User: The target is a colicin immunity protein from Enterobacterales: MSIYLKDYIDSFIEKKITADEFADSYMSKWKCERDGNLLEKDEDHLSELLSSTFCLADMYNPDDDREEYELNEDQLRDGINKLVLDYLTKK

The starting minibinder is: RRVVIDFNGEGEYENPFFILRNPSAIIAFLAKIEAKVAEGMSPADAAREVIRDFAGPVSPDDVVVILDNGEELSYSEDDWEEVLEAGRELARQ

Folding the sequences together gives this model.
Amino acid sequence: MSIYLKDYIDSFIEKKITADEFADSYMSKWKCERDGNLLEKDEDHLSELLSSTFCLADMYNPDDDREEYELNEDQLRDGINKLVLDYLTKK
Amino acid sequence: RRVVIDFNGEGEYENPFFILRNPSAIIAFLAKIEAKVAEGMSPADAAREVIRDFAGPVSPDDVVVILDNGEELSYSEDDWEEVLEAGRELARQ
């Protein structure tokens, strides 16, 4: 159960950590749980949240050379917040 | 152990560990593939590299793409051009 990744996402949404801290750390933690075979134990909707968050974190770029498809901190946080709201309203 | 890219949004899978259903997440994932294609890689080679980087070593048989009409694509080299076109169409919406 990847509850620690979910708690880490919540910390970012709550602005307890910055996007610079979150993006690289989240991706590293996600890969550690992947390699420990923990992610495949998550239910469908949690797996979606965690995977989707990984993709958005990978598109985060804090610098001025950011491409149109890349995300600044506000865009990253807004995108992840939507993913969390979708998760919490499970279909 | 599965990697699922679900444009339809209604698929259910046992034991998946990498599932994308949200349009923005799908677009972000495919943008990494598109960047490698722009550098000269074939769509299939680019997809294989991005999937390995994100999800680790997975068999092509464990990668599933579900189009918005519900059609399920078994992974093959020809399918990735169709997947990328679906992603471009999604980004235009």
């Amino acid at each position: 159960m990847s509850i620690y990744l979910k708690d880490y996402i919540d910390s970012f949404i709550e602005k307890k950590i910055t996007a610079d801290e979150f993006a690289d750390s989240y991706m590293s933690k996600w890969k550690c749980e992947r390699d420990g075979n923990l992610l495949e134990k998550d239910e469908d909707h949690l797996s979606e949240l965690l995977s989707s968050t990984f993709c958005l974190a990978d598109m985060y770029n804090p610098d001025d050379d950011r491409e149109e498809y890349e995300l600044n901190e506000d865009q990253l946080r807004d995108g992840i917040n939507k993913l969390v709201l979708d998760y919490l309203t499970k279909k | 152990r599965r990697v699922v890219i679900d444009f339809n949004g209604e698929g259910e899978y046992e034991n998946p560990f990498f599932i994308l259903r949200n349009p923005s997440a799908i677009i972000a994932f495919l943008a990494k593939i598109e960047a490698k294609v722009a550098e000269g890689m074939s769509p299939a080679d680019a997809a294989r590299e991005v999937i390995r980087d994100f999800a680790g070593p997975v068999s092509p048989d464990d990668v599933v793409v579900i189009l918005d009409n519900g059609e399920e694509l078994s992974y093959s080299e020809d399918d990735w051009e169709e997947v990328l076109e679906a992603g471009r169409e999604l980004a235009r919406q």

Advisor: All structures and outcomes here come from computational predictions of the interface, not from measurements.

User: What does the binder swap pair P16→F + A25→Q do?

Advisor: It is predicted to weaken binding. F16 gains packing on target D44 and S47, and Q25 hydrogen-bonds to the target S52 backbone and reaches L56. However, binder L20 loses target S51 and S52, so the added bulk may disturb neighboring packing.

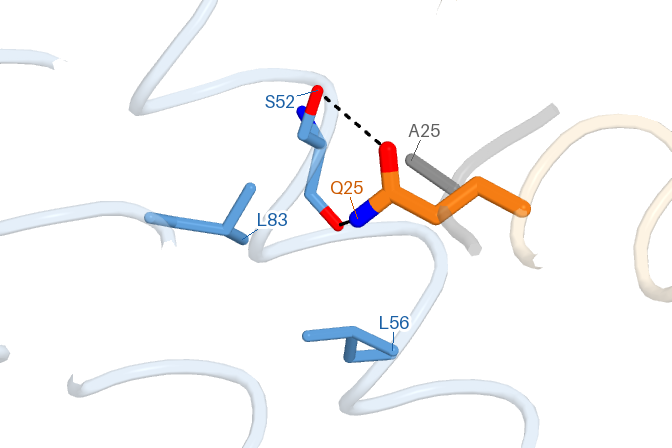
A25→Q beside target S52, L56 and L83, with the old side chain gray, the new one orange and target residues blue. Each close-up shows one of several predicted models, with close polar atoms joined by dashes; the text goes by what most predictions agree on, which may be fewer bonds.

User: And F18→Y + A55→R?

Advisor: Predicted affinity is essentially unchanged, so the parent sequence stays. Strand residue F18 rests against target W30, S51 and C55, whereas Y18 only grazes W30 and R34. Binder position 55 stays peripheral. New contacts elsewhere may offset the lost packing.

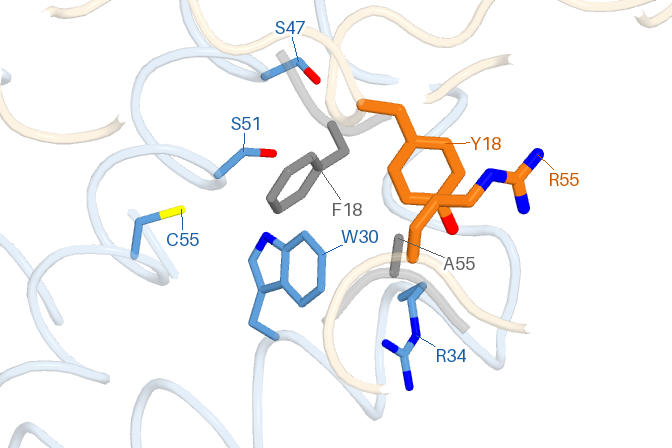
F18→Y + A55→R with target W30, R34, S51 and C55.

User: What about A35→R + F54→H?

Advisor: This pair is expected to enhance affinity and becomes the parent sequence. In the binder's second helix, H54 keeps its contacts with target R34 and F54, but trades packing on C55 and D58 for a hydrogen bond to D58. A polar ring plausibly suits that carboxylate better. Binder R35 only brushes target Y69, and binder D53 gains a salt bridge to target K31. Neither swap is tested alone.

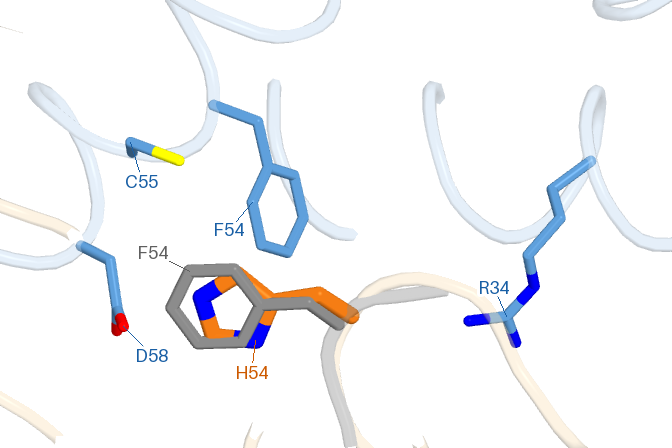
F54→H among target R34, F54, C55 and D58.

User: How does R21→L + R35→K fare?

Advisor: It comes out far behind in the prediction. In the binder loop, L21 still touches target E48 but cannot form arginine's salt bridge, a likely cost. K35 remains marginal near target Y69, and binder D53 loses its bridge to target K31.

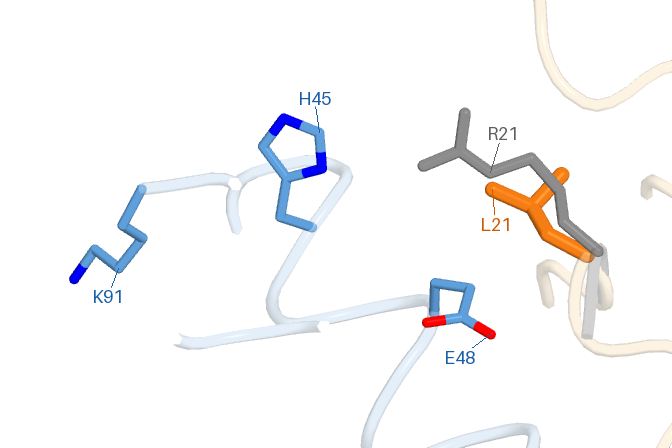
R21→L near target H45, E48 and K91.

User: What happens with A25→L + F29→N?

Advisor: Binding is predicted to weaken sharply, and no reliable bound arrangement emerges. In the parent sequence, these first-helix residues lie against target S52 and C55 respectively. Leucine may crowd the former, while asparagine may strip hydrophobic cover from the latter.

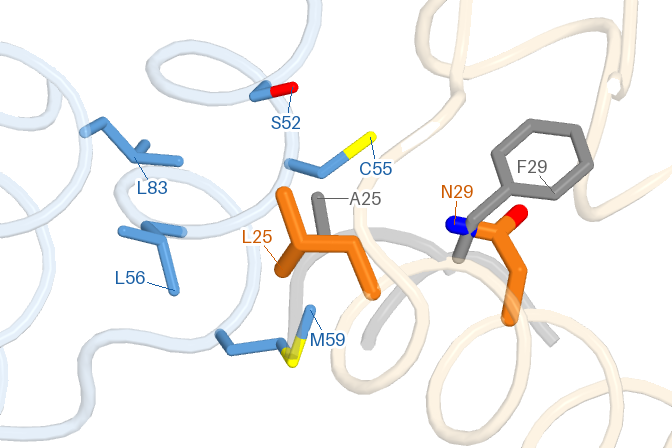
A25→L + F29→N with target S52, C55, L56 and M59.

User: And F29→H + R52→E?

Advisor: That is expected to reduce affinity. H29 still meets target C55, and binder position 52 still only skims target R34, so the contacts do not explain the drop.

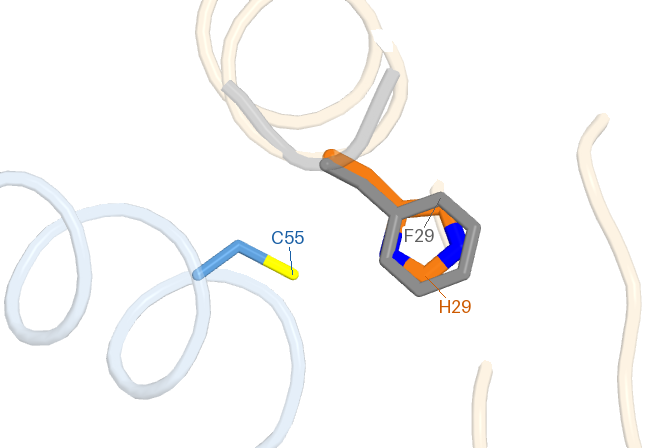
F29→H beside target C55.

User: What of R21→Y + F29→L?

Advisor: The prediction puts it far behind. Y21 makes a backbone hydrogen bond with target E48 but forfeits the salt bridge, and L29 offers target C55 a smaller, nonaromatic surface. Binder D53 also loses its links to target K31 and R34. Any of these could contribute.

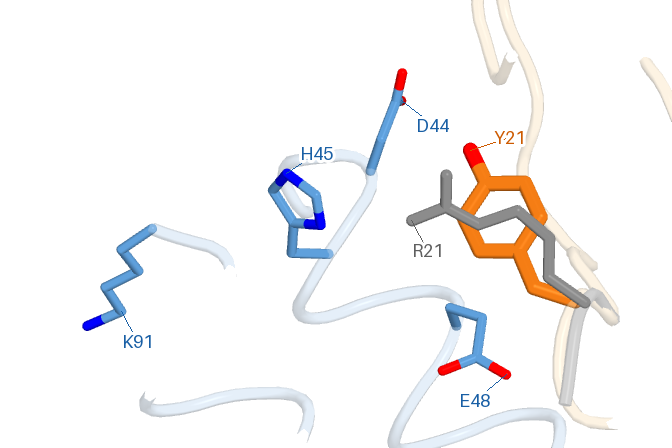
R21→Y near target D44, H45 and E48.

User: How about I19→R + A25→L?

Advisor: This is expected to reduce affinity greatly, leaving the binder's placement uncertain. Strand residue I19 normally lies against target D44 and E48, with a backbone hydrogen bond to S51. Arginine might seem suited to those acids, but its effect cannot be separated from possible crowding by binder L25.

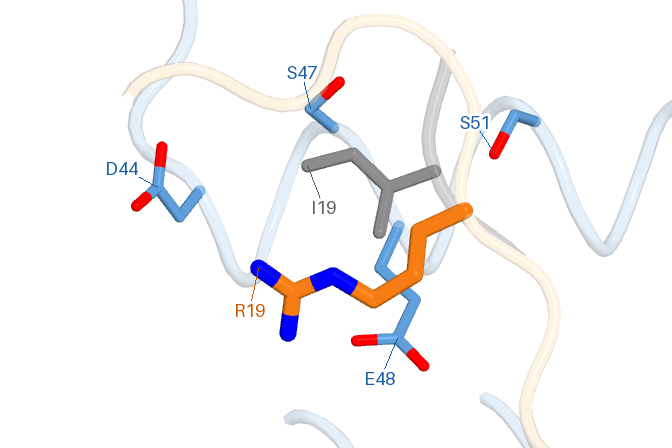
I19→R with target D44, S47, E48 and S51.

User: What does F17→Y + R21→E do?

Advisor: It is predicted to weaken binding severely. Loop residue Y17 adds packing on target W30 and R34 but loses the backbone hydrogen bond to S47. E21 puts a negative charge beside target E48, probably turning attraction into repulsion.

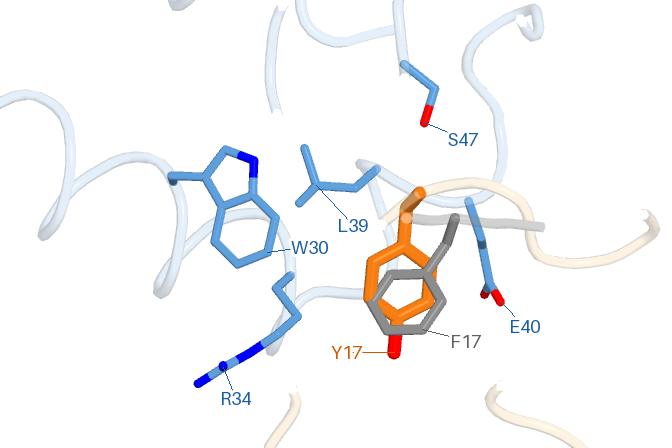
F17→Y among target W30, R34, L39, E40 and S47.

User: And S24→M + K32→R?

Advisor: This trial comes out ahead in the prediction, and both first-helix swaps join the parent sequence. Where serine hardly reached target L56, the longer, hydrophobic M24 settles against L56 and G79. R32 keeps the salt bridge to target D58 and the packing on M59, adding a hydrogen bond to the D58 backbone. Either or both may be responsible.

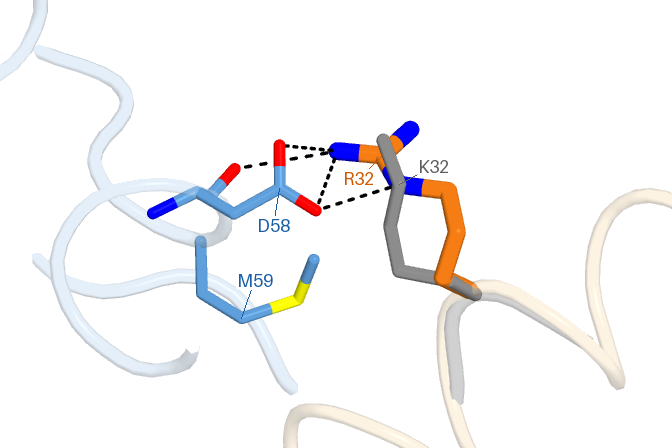
K32→R beside target D58 and M59.

User: What about L20→M + A31→G?

Advisor: A large reduction in affinity is expected. Strand residue L20 spans target S51, S52 and C55, while methionine keeps only C55. G31 loosens contact with target Y69, and binder R21 loses a salt bridge to target D44. Branched leucine may fit this surface better.

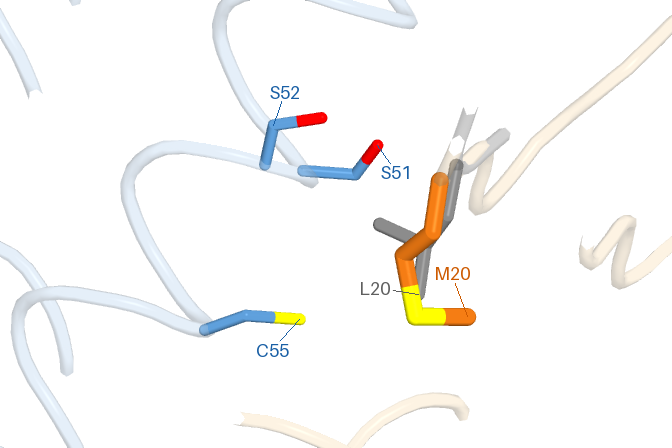
L20→M with target S51, S52 and C55.

User: How does F29→P + R32→N do?

Advisor: It falls far behind in the prediction, with no dependable docking. Proline probably distorts the helix facing target C55, and short, neutral asparagine cannot reproduce the salt bridge to target D58.

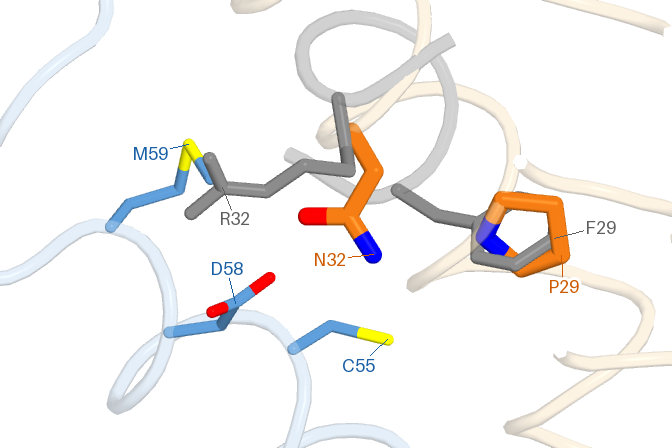
F29→P + R32→N laid onto the parent sequence's pose, near target C55, D58 and M59.

User: And F17→V + A31→G?

Advisor: Predicted binding holds about level, and the parent sequence is kept. V17 only skims the target W30, R34, L39 and E40 patch that phenylalanine covered, and G31 leaves target Y69. A new hydrogen bond from binder N22 to target D86 may compensate. Tolerance of A31→G here points toward L20→M as the earlier problem.

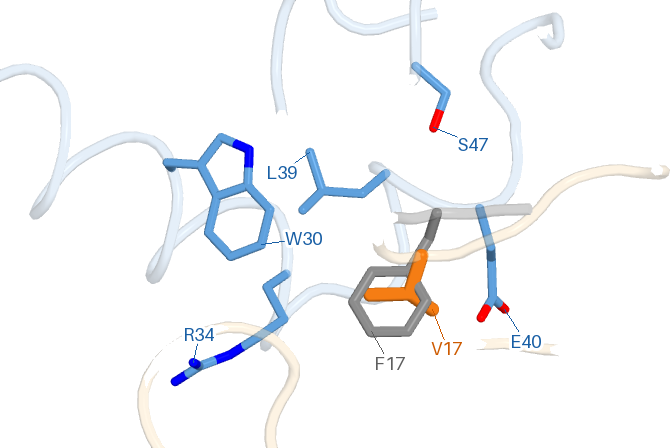
F17→V among target W30, R34, L39 and E40.

User: What happens with D53→K + A55→L?

Advisor: Affinity is expected to stay much the same, so neither swap carries forward. K53 gives up the salt bridge to target K31 and the backbone hydrogen bond to R34, while L55 gains packing on target W30. These effects may cancel.

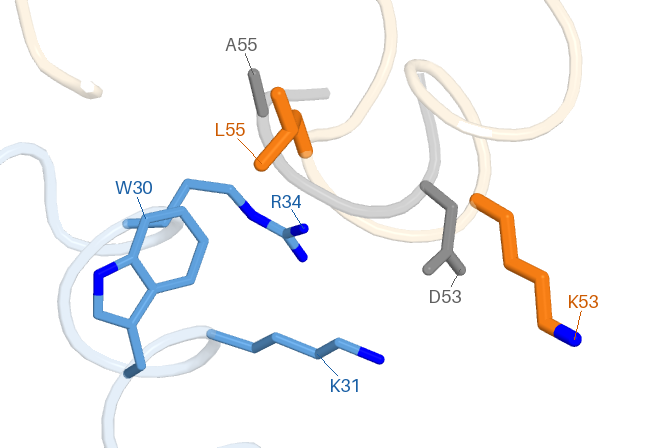
D53→K + A55→L beside target W30, K31 and R34.

User: How about G11→K + I19→K?

Advisor: The pair is predicted to weaken binding. Loop residue K11 finds no steady partner. K19 forms a salt bridge with target D44 but loses isoleucine's packing on D44, S47 and E48. Binder R21 meanwhile loses its own bridge to target D44, so the new one may be merely a replacement.

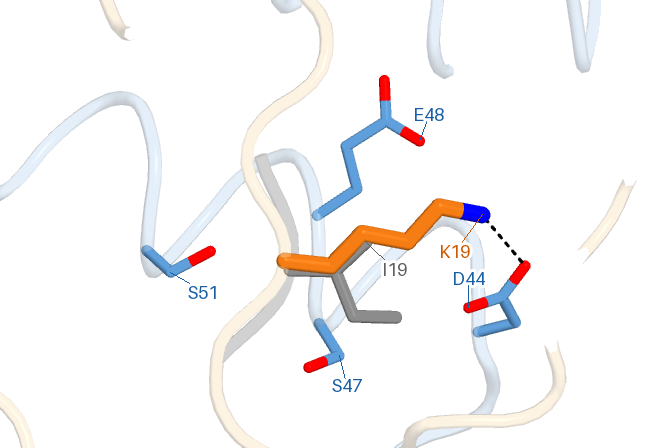
I19→K near target D44, S47, E48 and S51.

User: And P16→H + A25→H?

Advisor: This comes out far behind in the prediction, without a trustworthy bound position. Binder P16 is peripheral, whereas A25 sits against target S52. Every variant enlarging that alanine loses ground, suggesting limited room, though each carries another swap.

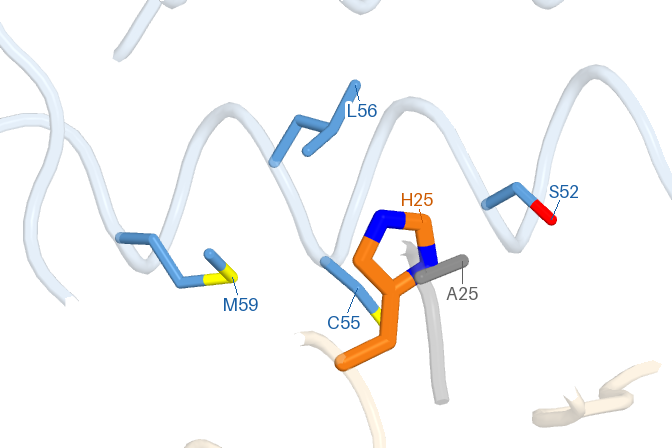
A25→H with target S52, C55, L56 and M59.

User: What does P16→H + A28→L do?

Advisor: It is expected to reduce affinity substantially. H16 stays at the edge of the interface. L28 keeps target M59 but exchanges C55 for L56 and Y69, while binder L20 loses target S52. Leucine may wedge the helix away, although a cost from H16 cannot be excluded.

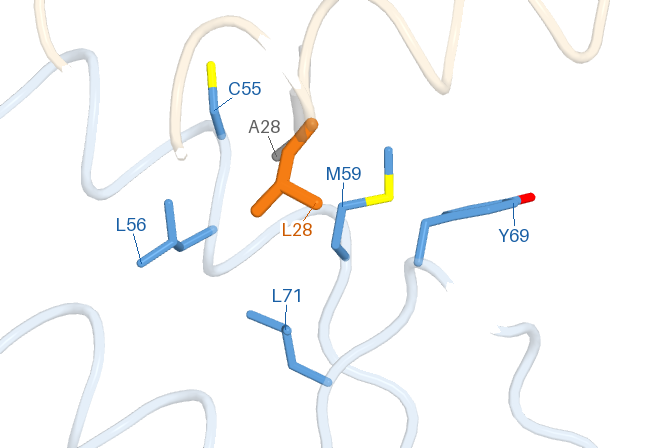
A28→L among target C55, L56, M59 and Y69.

User: Which design is best overall?

Advisor: The one carrying S24→M + K32→R + A35→R + F54→H comes out far ahead of the start in the prediction, with a confidently modelled interface: RRVVIDFNGEGEYENPFFILRNPMAIIAFLARIERKVAEGMSPADAAREVIRDHAGPVSPDDVVVILDNGEELSYSEDDWEEVLEAGRELARQ

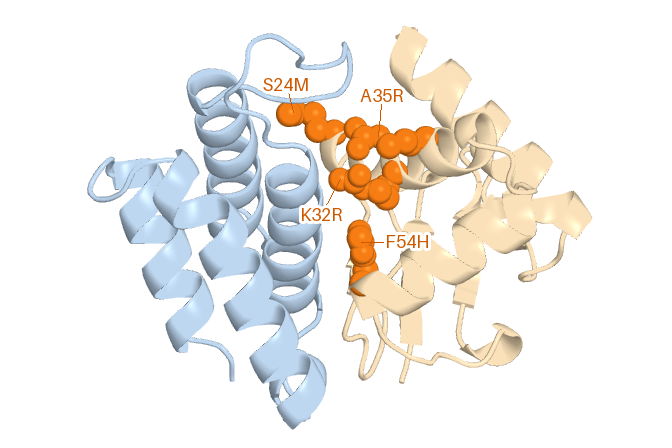
The final complex, with the target pale blue, the binder pale orange and side chains differing from the start as orange spheres.

User: What does this target want from a binder?

Advisor: The predictions favor a snug hydrophobic center flanked by positive charges, though paired swaps make individual preferences inferences. Binder I19 and L20 cover the target helix from D44 to C55, aromatic F29 meets target C55, and small A25 and A28 let the binder helix sit close. Binder R21 pairs with target D44 and E48.

The favored additions are a long hydrophobic side chain at binder position 24 for target L56 and G79, arginine at 32 and a polar ring at 54 near target D58, and arginine at 35, which hydrogen-bonds to target Y69 in the final model. Binder positions 17, 18, 53 and 55 appear more forgiving.

The predictions disfavor bulk at binder positions 25 and 28, losing the positive charge at 21, and replacing I19, L20 or F29, even when the replacement makes new contacts.